# Mutations in a minibinder against Bacillales thioredoxin

Target, thioredoxin from Bacillales: MTNLNEWFDKGLTAEAYKDQMESHKENMVSVYEQFTLPEDETFFEKLKEQKLRAIVITEDWCGDAMMNNPVLLKLAERSGIDVRFILRDSNIELMDQYLTNGKSRAIPIFIFIDQNGKELAKWGPRAKKVQAFVDEARSNLPAKEDPAFKDGQQLMIKQLTAAYTEREDFWNEVYRELKDQLTMVKSAN

Starting minibinder: QSVDDLTPAELPAFVDQLRDILKESLGIDTSKASEQEVLRIFREEMGEAALKERLAYFIEDLDNGQI

Predicted starting complex, target first:
Amino acid sequence: MTNLNEWFDKGLTAEAYKDQMESHKENMVSVYEQFTLPEDETFFEKLKEQKLRAIVITEDWCGDAMMNNPVLLKLAERSGIDVRFILRDSNIELMDQYLTNGKSRAIPIFIFIDQNGKELAKWGPRAKKVQAFVDEARSNLPAKEDPAFKDGQQLMIKQLTAAYTEREDFWNEVYRELKDQLTMVKSAN
Amino acid sequence: QSVDDLTPAELPAFVDQLRDILKESLGIDTSKASEQEVLRIFREEMGEAALKERLAYFIEDLDNGQI
């Protein structure tokens, strides 16, 4: 059993994480500023009563983290969820407990815990709608052995970054999936 | 797979991951070091096998569209 209290205590606050970012900082702030939480007072008040905490496995270079982290932060501020950030590349012990499909070290991963450090839910790295967008973009790349592959991959990453900073329907989909995960959460009684 | 295969756009991103590891694991601050200097320091301190392992993770991140 992982002691998630110790991992939470090791994590950076949102301000400390933002202060150490070297990539995507302005984009993350822009998504945060532009994202408007849906009106959902009953849901927010129910979450506040549960006194949840969240551990986020993340890195600043990650476009998915740049988009998903601010959506979580806005929800967390309204719902009284205390959030801490753990850098993936220097904390592989934790990362390897949260592999995507049992093998990929994909980020961000959100781990929701109660006050005793018990995991209640997890989410990440991508909303289904966003994954479909990424899959379509990847399907348009040349074969890996094609001389054009690297240029195509670079253009794809720019396309993803632009979409992540502009597409409000992506932000709303991340919120909706977070709400679905958190609606079924029940603190230990 | 080799560091020499990284594009000019990819190399700084990879090196930034190495800077973080050197700082967190060994307390070595490379913020003023060139990219080639960071590669040399990482090889010297962590070894070629560790460098190749980190490169493999970086390539996987690119393939997943996360970088």
């Amino acid at each position: 059993m992982t002691n998630l209290n110790e991992w939470f205590d090791k994590g950076l606050t949102a301000e400390a994480y933002k202060d150490q970012m070297e990539s995507h900082k302005e984009n993350m702030v822009s998504v945060y500023e532009q994202f408007t939480l849906p009106e959902d007072e009953t849901f927010f008040e129910k979450l506040k009563e549960q006194k949840l905490r969240a551990i986020v496995i993340t890195e600043d270079w990650c476009g998915d983290a740049m988009m998903n982290n601010p959506v979580l932060l806005k929800l967390a501020e309204r719902s009284g969820i205390d959030v801490r950030f753990i850098l993936r590349d220097s904390n592989i012990e934790l990362m390897d407990q949260y592999l995507t499909n049992g093998k990929s070290r994909a980020i961000p991963i959100f781990i929701f815990i109660d006050q005793n450090g018990k995991e209640l839910a997890k989410w990440g790295p991508r909303a289904k709608k966003v994954q479909a967008f990424v899959d379509e973009a990847r399907s348009n790349l040349p074969a890996k052995e094609d001389p054009a592959f690297k240029d195509g991959q670079q253009l794809m990453i720019k396309q993803l970054t632009a979409a992540y900073t502009e597409r409000e329907d992506f932000w709303n989909e991340v919120y909706r999936e977070l709400k679905d995960q958190l609606t079924m959460v029940k603190s230990a009684n | 797979q080799s560091v020499d295969d990284l594009t000019p756009a990819e190399l700084p991103a990879f090196v930034d991951q190495l800077r973080d590891i050197l700082k967190e694991s060994l307390g070595i601050d490379t913020s003023k070091a060139s990219e080639q200097e960071v590669l040399r320091i990482f090889r010297e301190e962590m070894g070629e096998a560790a460098l190749k392992e980190r490169l493999a993770y970086f390539i996987e991140d690119l393939d997943n569209g996360q970088i």

All structures and changes in binding described here are computed predictions, unconfirmed by measurement.

## I67F

The first candidate, I67F, brings a large predicted loss, and the starting design is retained. Ile67, in the binder's C-terminal loop, rests against target Trp61. Phe67 cannot be placed with confidence, so its contacts offer no explanation, although a rigid ring may be hard to accommodate here.

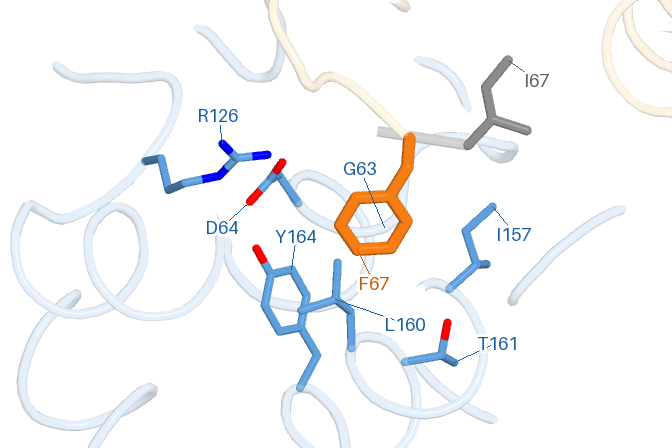
I67F, with the old side chain in gray, the new one in orange, and target residues including Arg126, Ile157 and Leu160 in blue. These views use one predicted model apiece and draw its polar contacts as dashes; the text goes by what most predictions agree on, which may be fewer bonds.

## Y57Q

Y57Q ranks far better than the start and becomes the best design so far. In binder helix 3, Tyr57 only lies against target Arg105, whereas Gln57 hydrogen-bonds to it and contacts target Arg88 as well. A smaller polar side chain probably suits these arginines by offering an oxygen at the distance they need. In binder helix 1, Glu24 shifts from target Ser90 to Leu87, and Asp20 comes near the like charges of target Glu22 and Asp60.

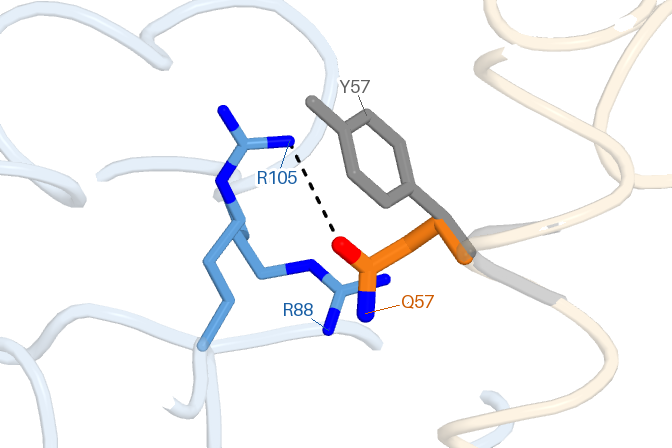
Y57Q beside target Arg88 and Arg105.

## E10K and G65F

Together, E10K and G65F are predicted to destabilize the complex greatly, and neither is kept. In binder helix 1, Glu10 forms a salt bridge with target Lys150, while Lys10 only grazes target Ile157. In the binder's terminal loop, Phe65 presses into target residues including Met156, Ile157 and Leu160, which Gly65 hardly reaches, and binder Leu62 loses its backbone hydrogen bond to target Gln153. Charge reversal, crowding or both could be responsible.

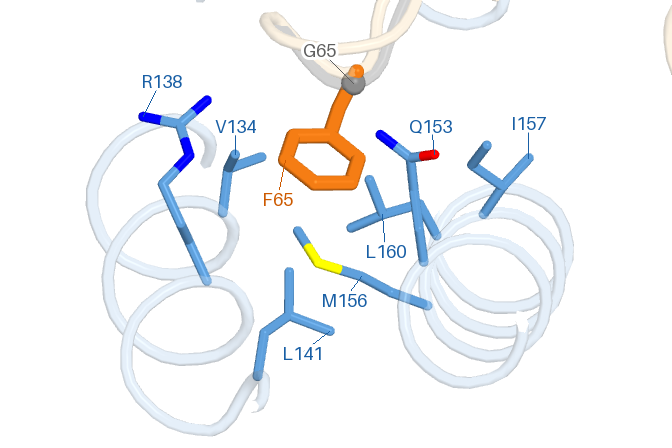
G65F among target residues including Arg138, Met156, Ile157 and Leu160.

## A9H and E24F

A9H with E24F gives a predicted gain, and both join the best design so far. Both lie in binder helix 1. His9 hydrogen-bonds to target Gln154, which Ala9 scarcely meets, and Phe24 keeps Glu24's contact with target Leu87 while adding target Gln20. A ring is plausibly a better neighbor for leucine than a carboxylate, but the contributions of the two mutations cannot be separated.

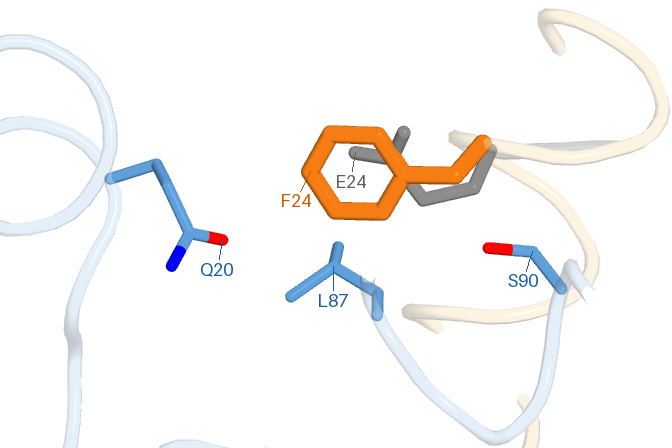
E24F with target Gln20, Leu87 and Ser90.

## Q17R

Q17R ranks about level with the best design so far and is set aside. In binder helix 1, Arg17 leans on target Trp61 as Gln17 does, but brings a positive charge near target Arg88. Elsewhere, binder Ile67 gains a contact with target Ile157, while binder Phe24 loses target Gln20. Such shifts may offset one another.

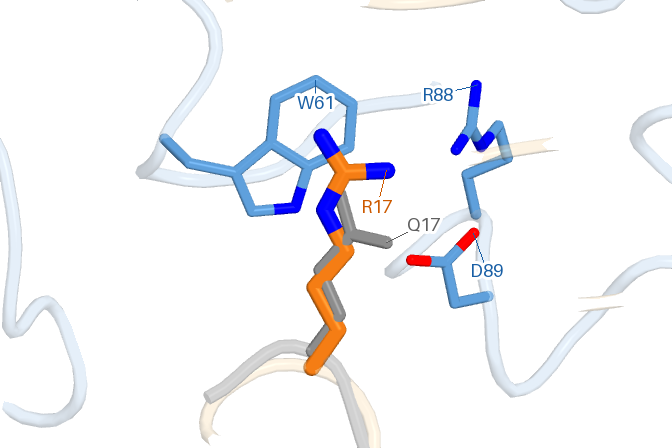
Q17R near target Trp61, Arg88 and Asp89.

## D16H and D20R

The pair D16H and D20R is predicted to stabilize the complex and is carried forward. In binder helix 1, Asp16 has no steady partner, and Asp20 faces the acidic target residues Glu22, Glu59 and Asp60. His16 now hydrogen-bonds to target Asp60 and touches target Trp61. Arg20 forms salt bridges with target Glu59 and Asp60 and a hydrogen bond with target Gln20, while binder Ser25 gains one with target Ser90. Removing negative charge opposite an acidic patch is a likely source of the benefit.

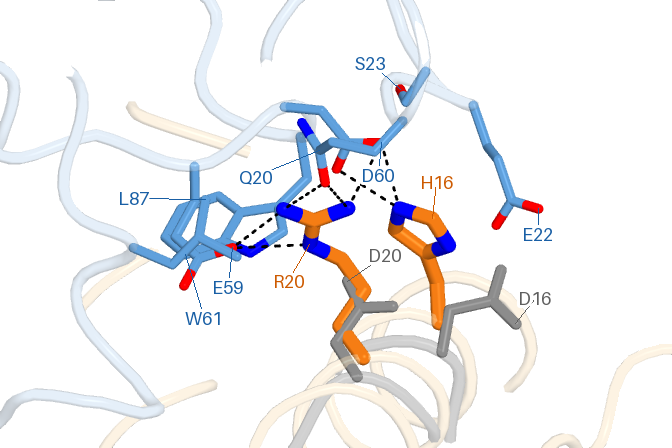
D16H and D20R with target residues including Glu22, Glu59, Asp60 and Trp61.

## D63Y and N64E

Little change is expected from D63Y with N64E, and the pair is not adopted. At the end of binder helix 3, Tyr63 lies against target Arg138 and Lys144, giving up Asp63's salt bridge to Lys144 and its hydrogen bond to target Gln153. Binder Glu64 adds a salt bridge to target Arg138 that Asn64 cannot make, so one ion pair may substitute for another.

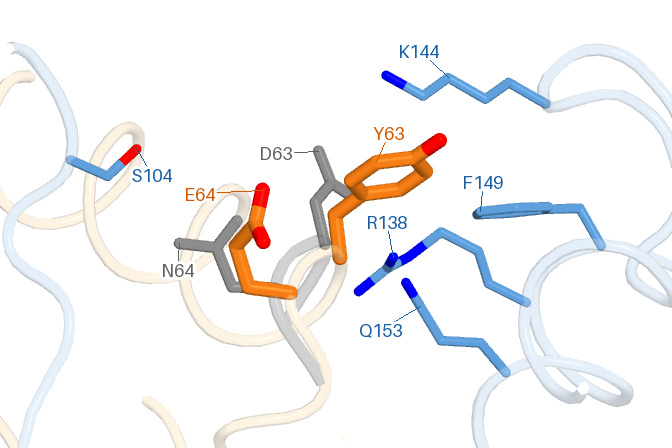
D63Y and N64E near target Arg138, Lys144 and Gln153.

## H9A and H16Y

H9A with H16Y leaves the ranking essentially unchanged, so both histidines stay in binder helix 1. Ala9 still touches target Gln154 but loses the hydrogen bond. Tyr16 preserves His16's interactions with target Asp60 and Trp61 and extends to target Glu22 and Ser23. Either the wider contact compensates for the lost bond, or neither matters much.

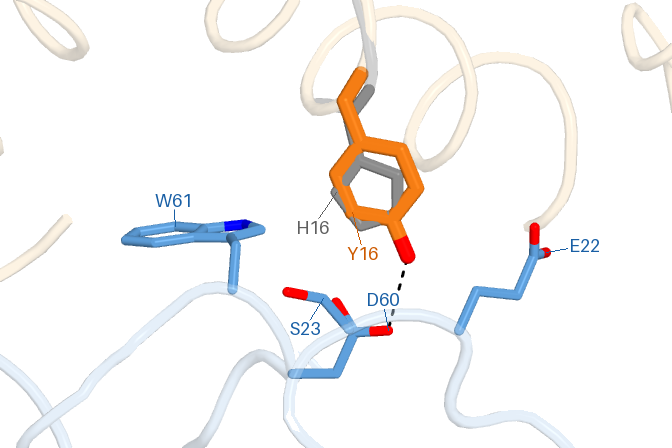
H16Y with target Glu22, Ser23, Asp60 and Trp61.

## E60W

E60W is predicted to be neutral and is not retained. In binder helix 3, Glu60 hydrogen-bonds to target Ser104, whereas Trp60 lies across target Ser104 and Ala106. Hydrogen bonds from binder Gln57 to target Arg105 and from binder Leu62 to target Gln153 also disappear. The added surface contact seems only to balance the polar losses.

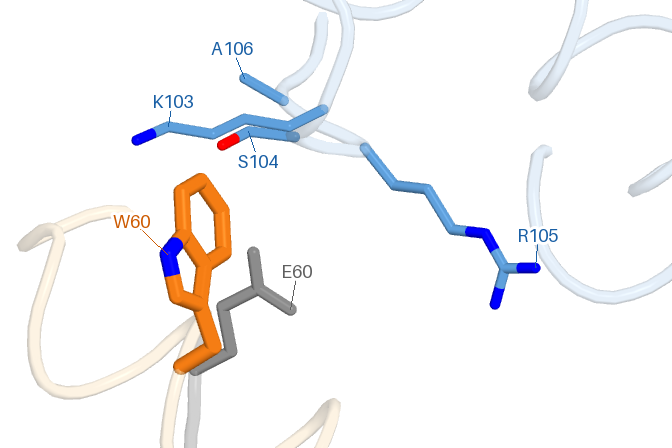
E60W alongside target Lys103, Ser104, Arg105 and Ala106.

## S25N and I67M

The candidate with S25N and I67M ranks about the same, leaving the best design so far in place. In binder helix 1, Asn25 keeps Ser25's hydrogen bond to target Ser90 and adds some packing. At the binder's terminus, Met67 meets target Trp61 as Ile67 does. Both mutations conserve the local chemistry, and flexible methionine may fit where phenylalanine does not.

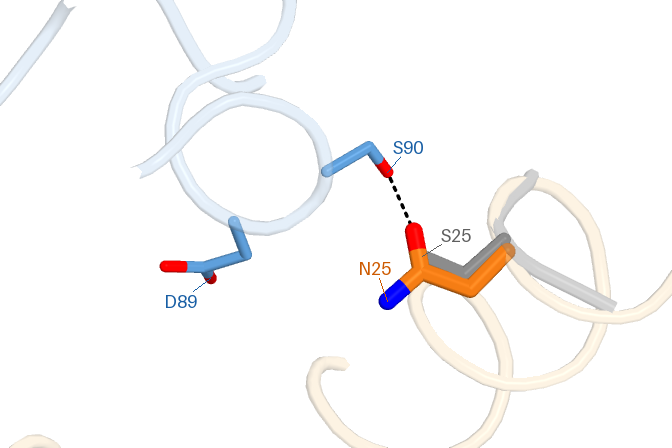
S25N next to target Asp89 and Ser90.

## S25Y and R54H

S25Y with R54H is expected neither to help nor to hurt, and is dropped. Binder Tyr25 trades the hydrogen bond to target Ser90 for simple contact. In binder helix 3, Arg54 forms a salt bridge with target Asp89 but also sits near target Arg88 and Arg105, while His54 has no lasting contact. Attraction and repulsion vanish together, which may explain the even result.

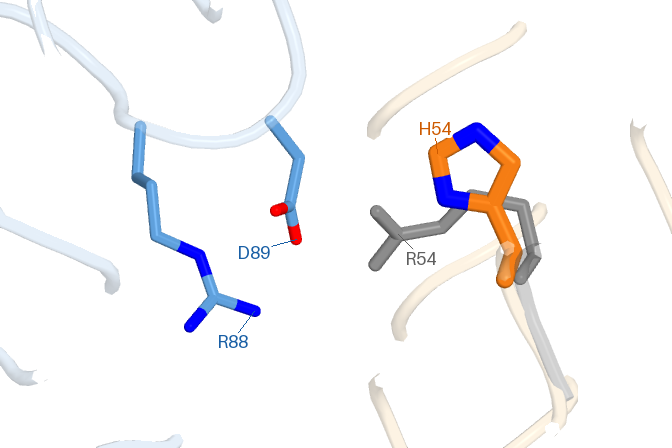
R54H opposite target Arg88 and Asp89.

## F24W and D63P

F24W with D63P ranks worse and is rejected. Binder Trp24 retains Phe24's contacts with target Gln20 and Leu87. Binder Pro63 keeps a backbone hydrogen bond to target Arg138 but loses Asp63's links to target Lys144 and Gln153, and binder His9 and Leu62 lose their hydrogen bonds to the target. Since the Tyr63 candidate tolerates losing the aspartate, proline may be distorting the helix end, though tryptophan's bulk could also contribute.

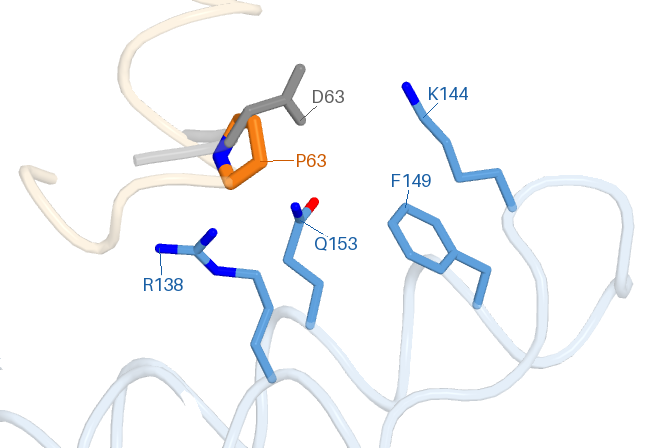
D63P with target Arg138, Lys144, Phe149 and Gln153.

## L6S and F24I

A large predicted loss follows from L6S with F24I, and neither goes forward. In the binder's N-terminal loop, Leu6 brushes target Lys150, while Ser6 has no steady partner. Binder Ile24 keeps target Leu87 but loses target Gln20, and the hydrogen bonds from binder His9 and Ser25 disappear, although binder Arg20 gains a salt bridge to target Glu22. Helix 1 may be sitting differently, through loss of either the ring or the leucine's hydrophobic support.

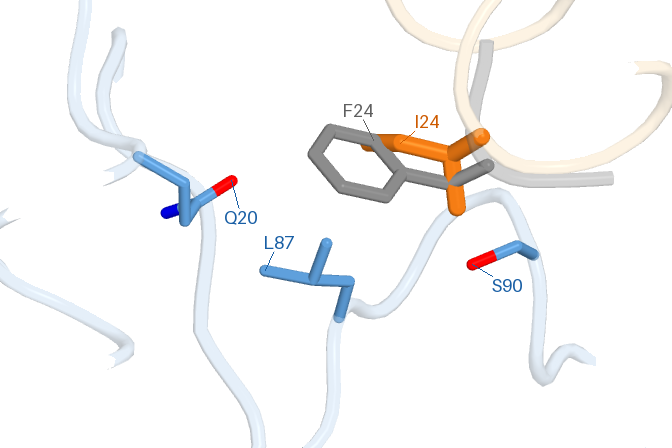
F24I near target Gln20, Leu87 and Ser90.

## H9E and F24H

H9E with F24H ranks on a par with the best design so far and does not replace it. Binder Glu9 touches target Gln154 without His9's hydrogen bond. Binder His24 keeps Phe24's contacts with target Gln20 and Leu87 and adds a hydrogen bond to the former. This suggests that a modest ring spanning both residues can serve even when it is polar.

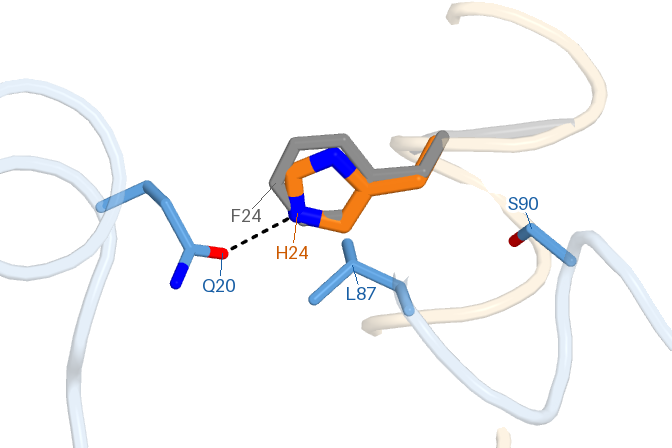
F24H beside target Gln20, Leu87 and Ser90.

## E53D and L62Q

No appreciable change is predicted for E53D with L62Q, both in binder helix 3, and they are left out. Neither Glu53 nor Asp53 engages the target steadily. Gln62 loses Leu62's backbone hydrogen bond to target Gln153 and makes only a glancing contact. That bond therefore appears dispensable, and is unlikely by itself to explain the earlier losses.

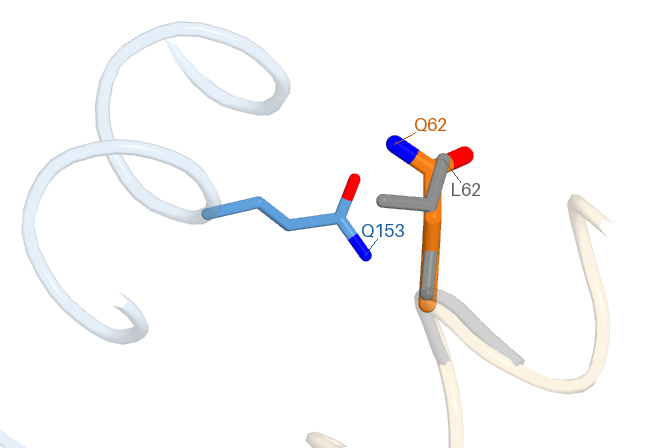
L62Q next to target Gln153.

## H16Y and R54W

Combining H16Y with R54W is also neutral in the prediction, and the pair is not kept. Binder Tyr16 again adds contacts with target Glu22 and Ser23. Binder Trp54 rests on target Asp89 and Ile92, shedding both Arg54's salt bridge and its repulsions, while binder Ser25 loses its bond to target Ser90. Larger rings seem to fit at these positions without a net advantage.

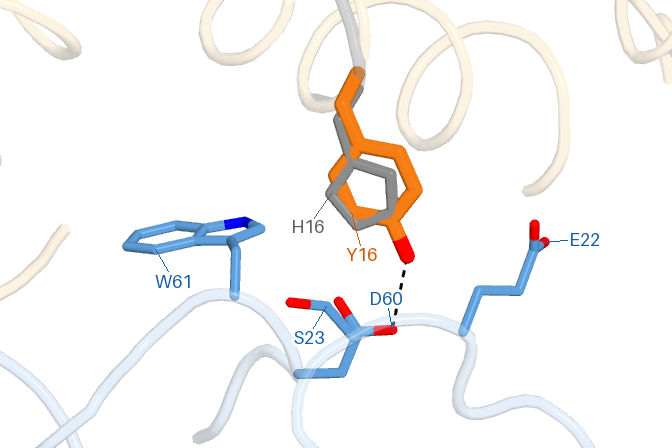
H16Y against target Glu22, Ser23, Asp60 and Trp61.

## Q57D and D63K

Q57D with D63K ranks about the same and is passed over. Binder Asp57 replaces Gln57's hydrogen bond and packing with a salt bridge to target Arg105, which also pairs with binder Glu53. Binder Lys63 turns Asp63's attraction to target Lys144 into a meeting of like charges. The new ion pairs may compensate for this reversal.

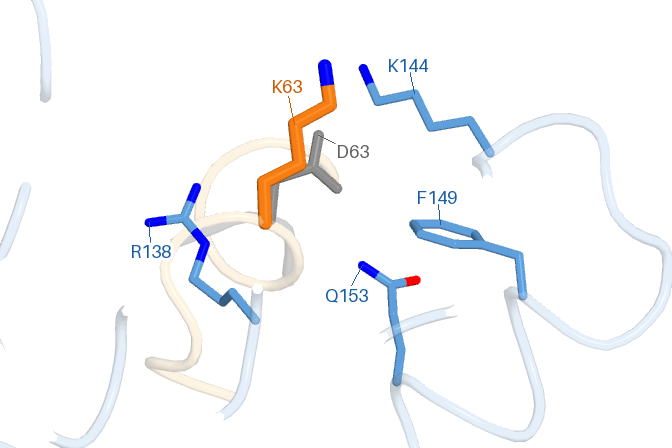
D63K near target Arg138, Lys144, Phe149 and Gln153.

## R20S

R20S brings neither a predicted gain nor a loss, so binder Arg20 stays. Ser20 only skims target Glu59, Leu87 and Ser90, giving up the salt bridges to target Glu59 and Asp60 and the hydrogen bond to target Gln20. Because this single mutation costs so little, the earlier gain from D16H and D20R probably owes more to removing aspartate, or to adding His16, than to arginine's salt bridges.

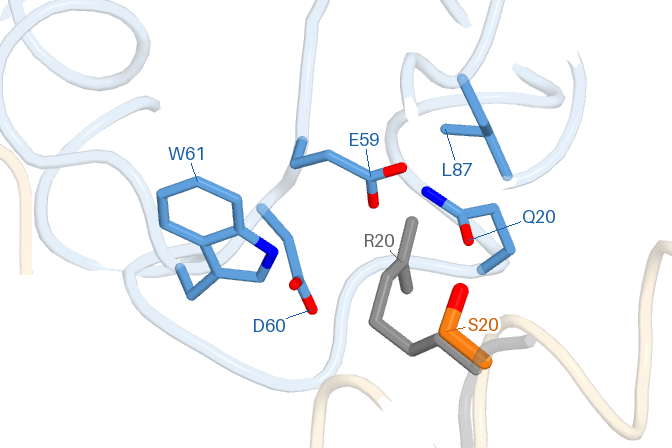
R20S with target residues including Gln20, Glu59 and Asp60.

## A9H, D16H, D20R, E24F and Y57Q together

The best design overall carries A9H, D16H, D20R, E24F and Y57Q. It ranks far better than the start, and its interface is predicted with confidence.

Final sequence: QSVDDLTPHELPAFVHQLRRILKFSLGIDTSKASEQEVLRIFREEMGEAALKERLAQFIEDLDNGQI

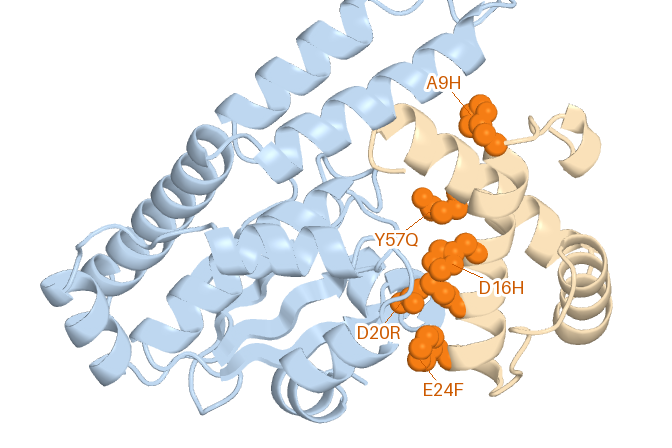
The whole final complex, with the target in pale blue, the binder in pale orange and the side chains that differ from the start as orange spheres.

The modelled interface rests on binder helices 1 and 3 and the terminal loops. The clearest preference is at binder position 57, where the predictions favor a compact polar side chain able to bond with target Arg105. At binder positions 16 and 20, by the target's acidic patch, they favor replacing the aspartates: histidine or tyrosine serves at 16, and arginine or serine at 20. At binder position 24 they favor phenylalanine or histidine spanning target Gln20 and Leu87, although this evidence comes from paired mutations.

Binder Asp61 pairs with target Arg88, and binder Gln66 hydrogen-bonds to target Gly63, Asp64 and Ile107, but no candidate tests either residue. Binder positions 9, 17, 25, 53, 54, 60 and 62 appear tolerant of the alternatives tried.

The predictions favor isoleucine or methionine at binder position 67, against target Trp61, and disfavor phenylalanine there. They also disfavor E10K with G65F, F24W with D63P, and L6S with F24I. As those pairs are unresolved, the cautious reading is to keep binder Leu6, Glu10 and Gly65, and to avoid proline at 63 and isoleucine or tryptophan at 24.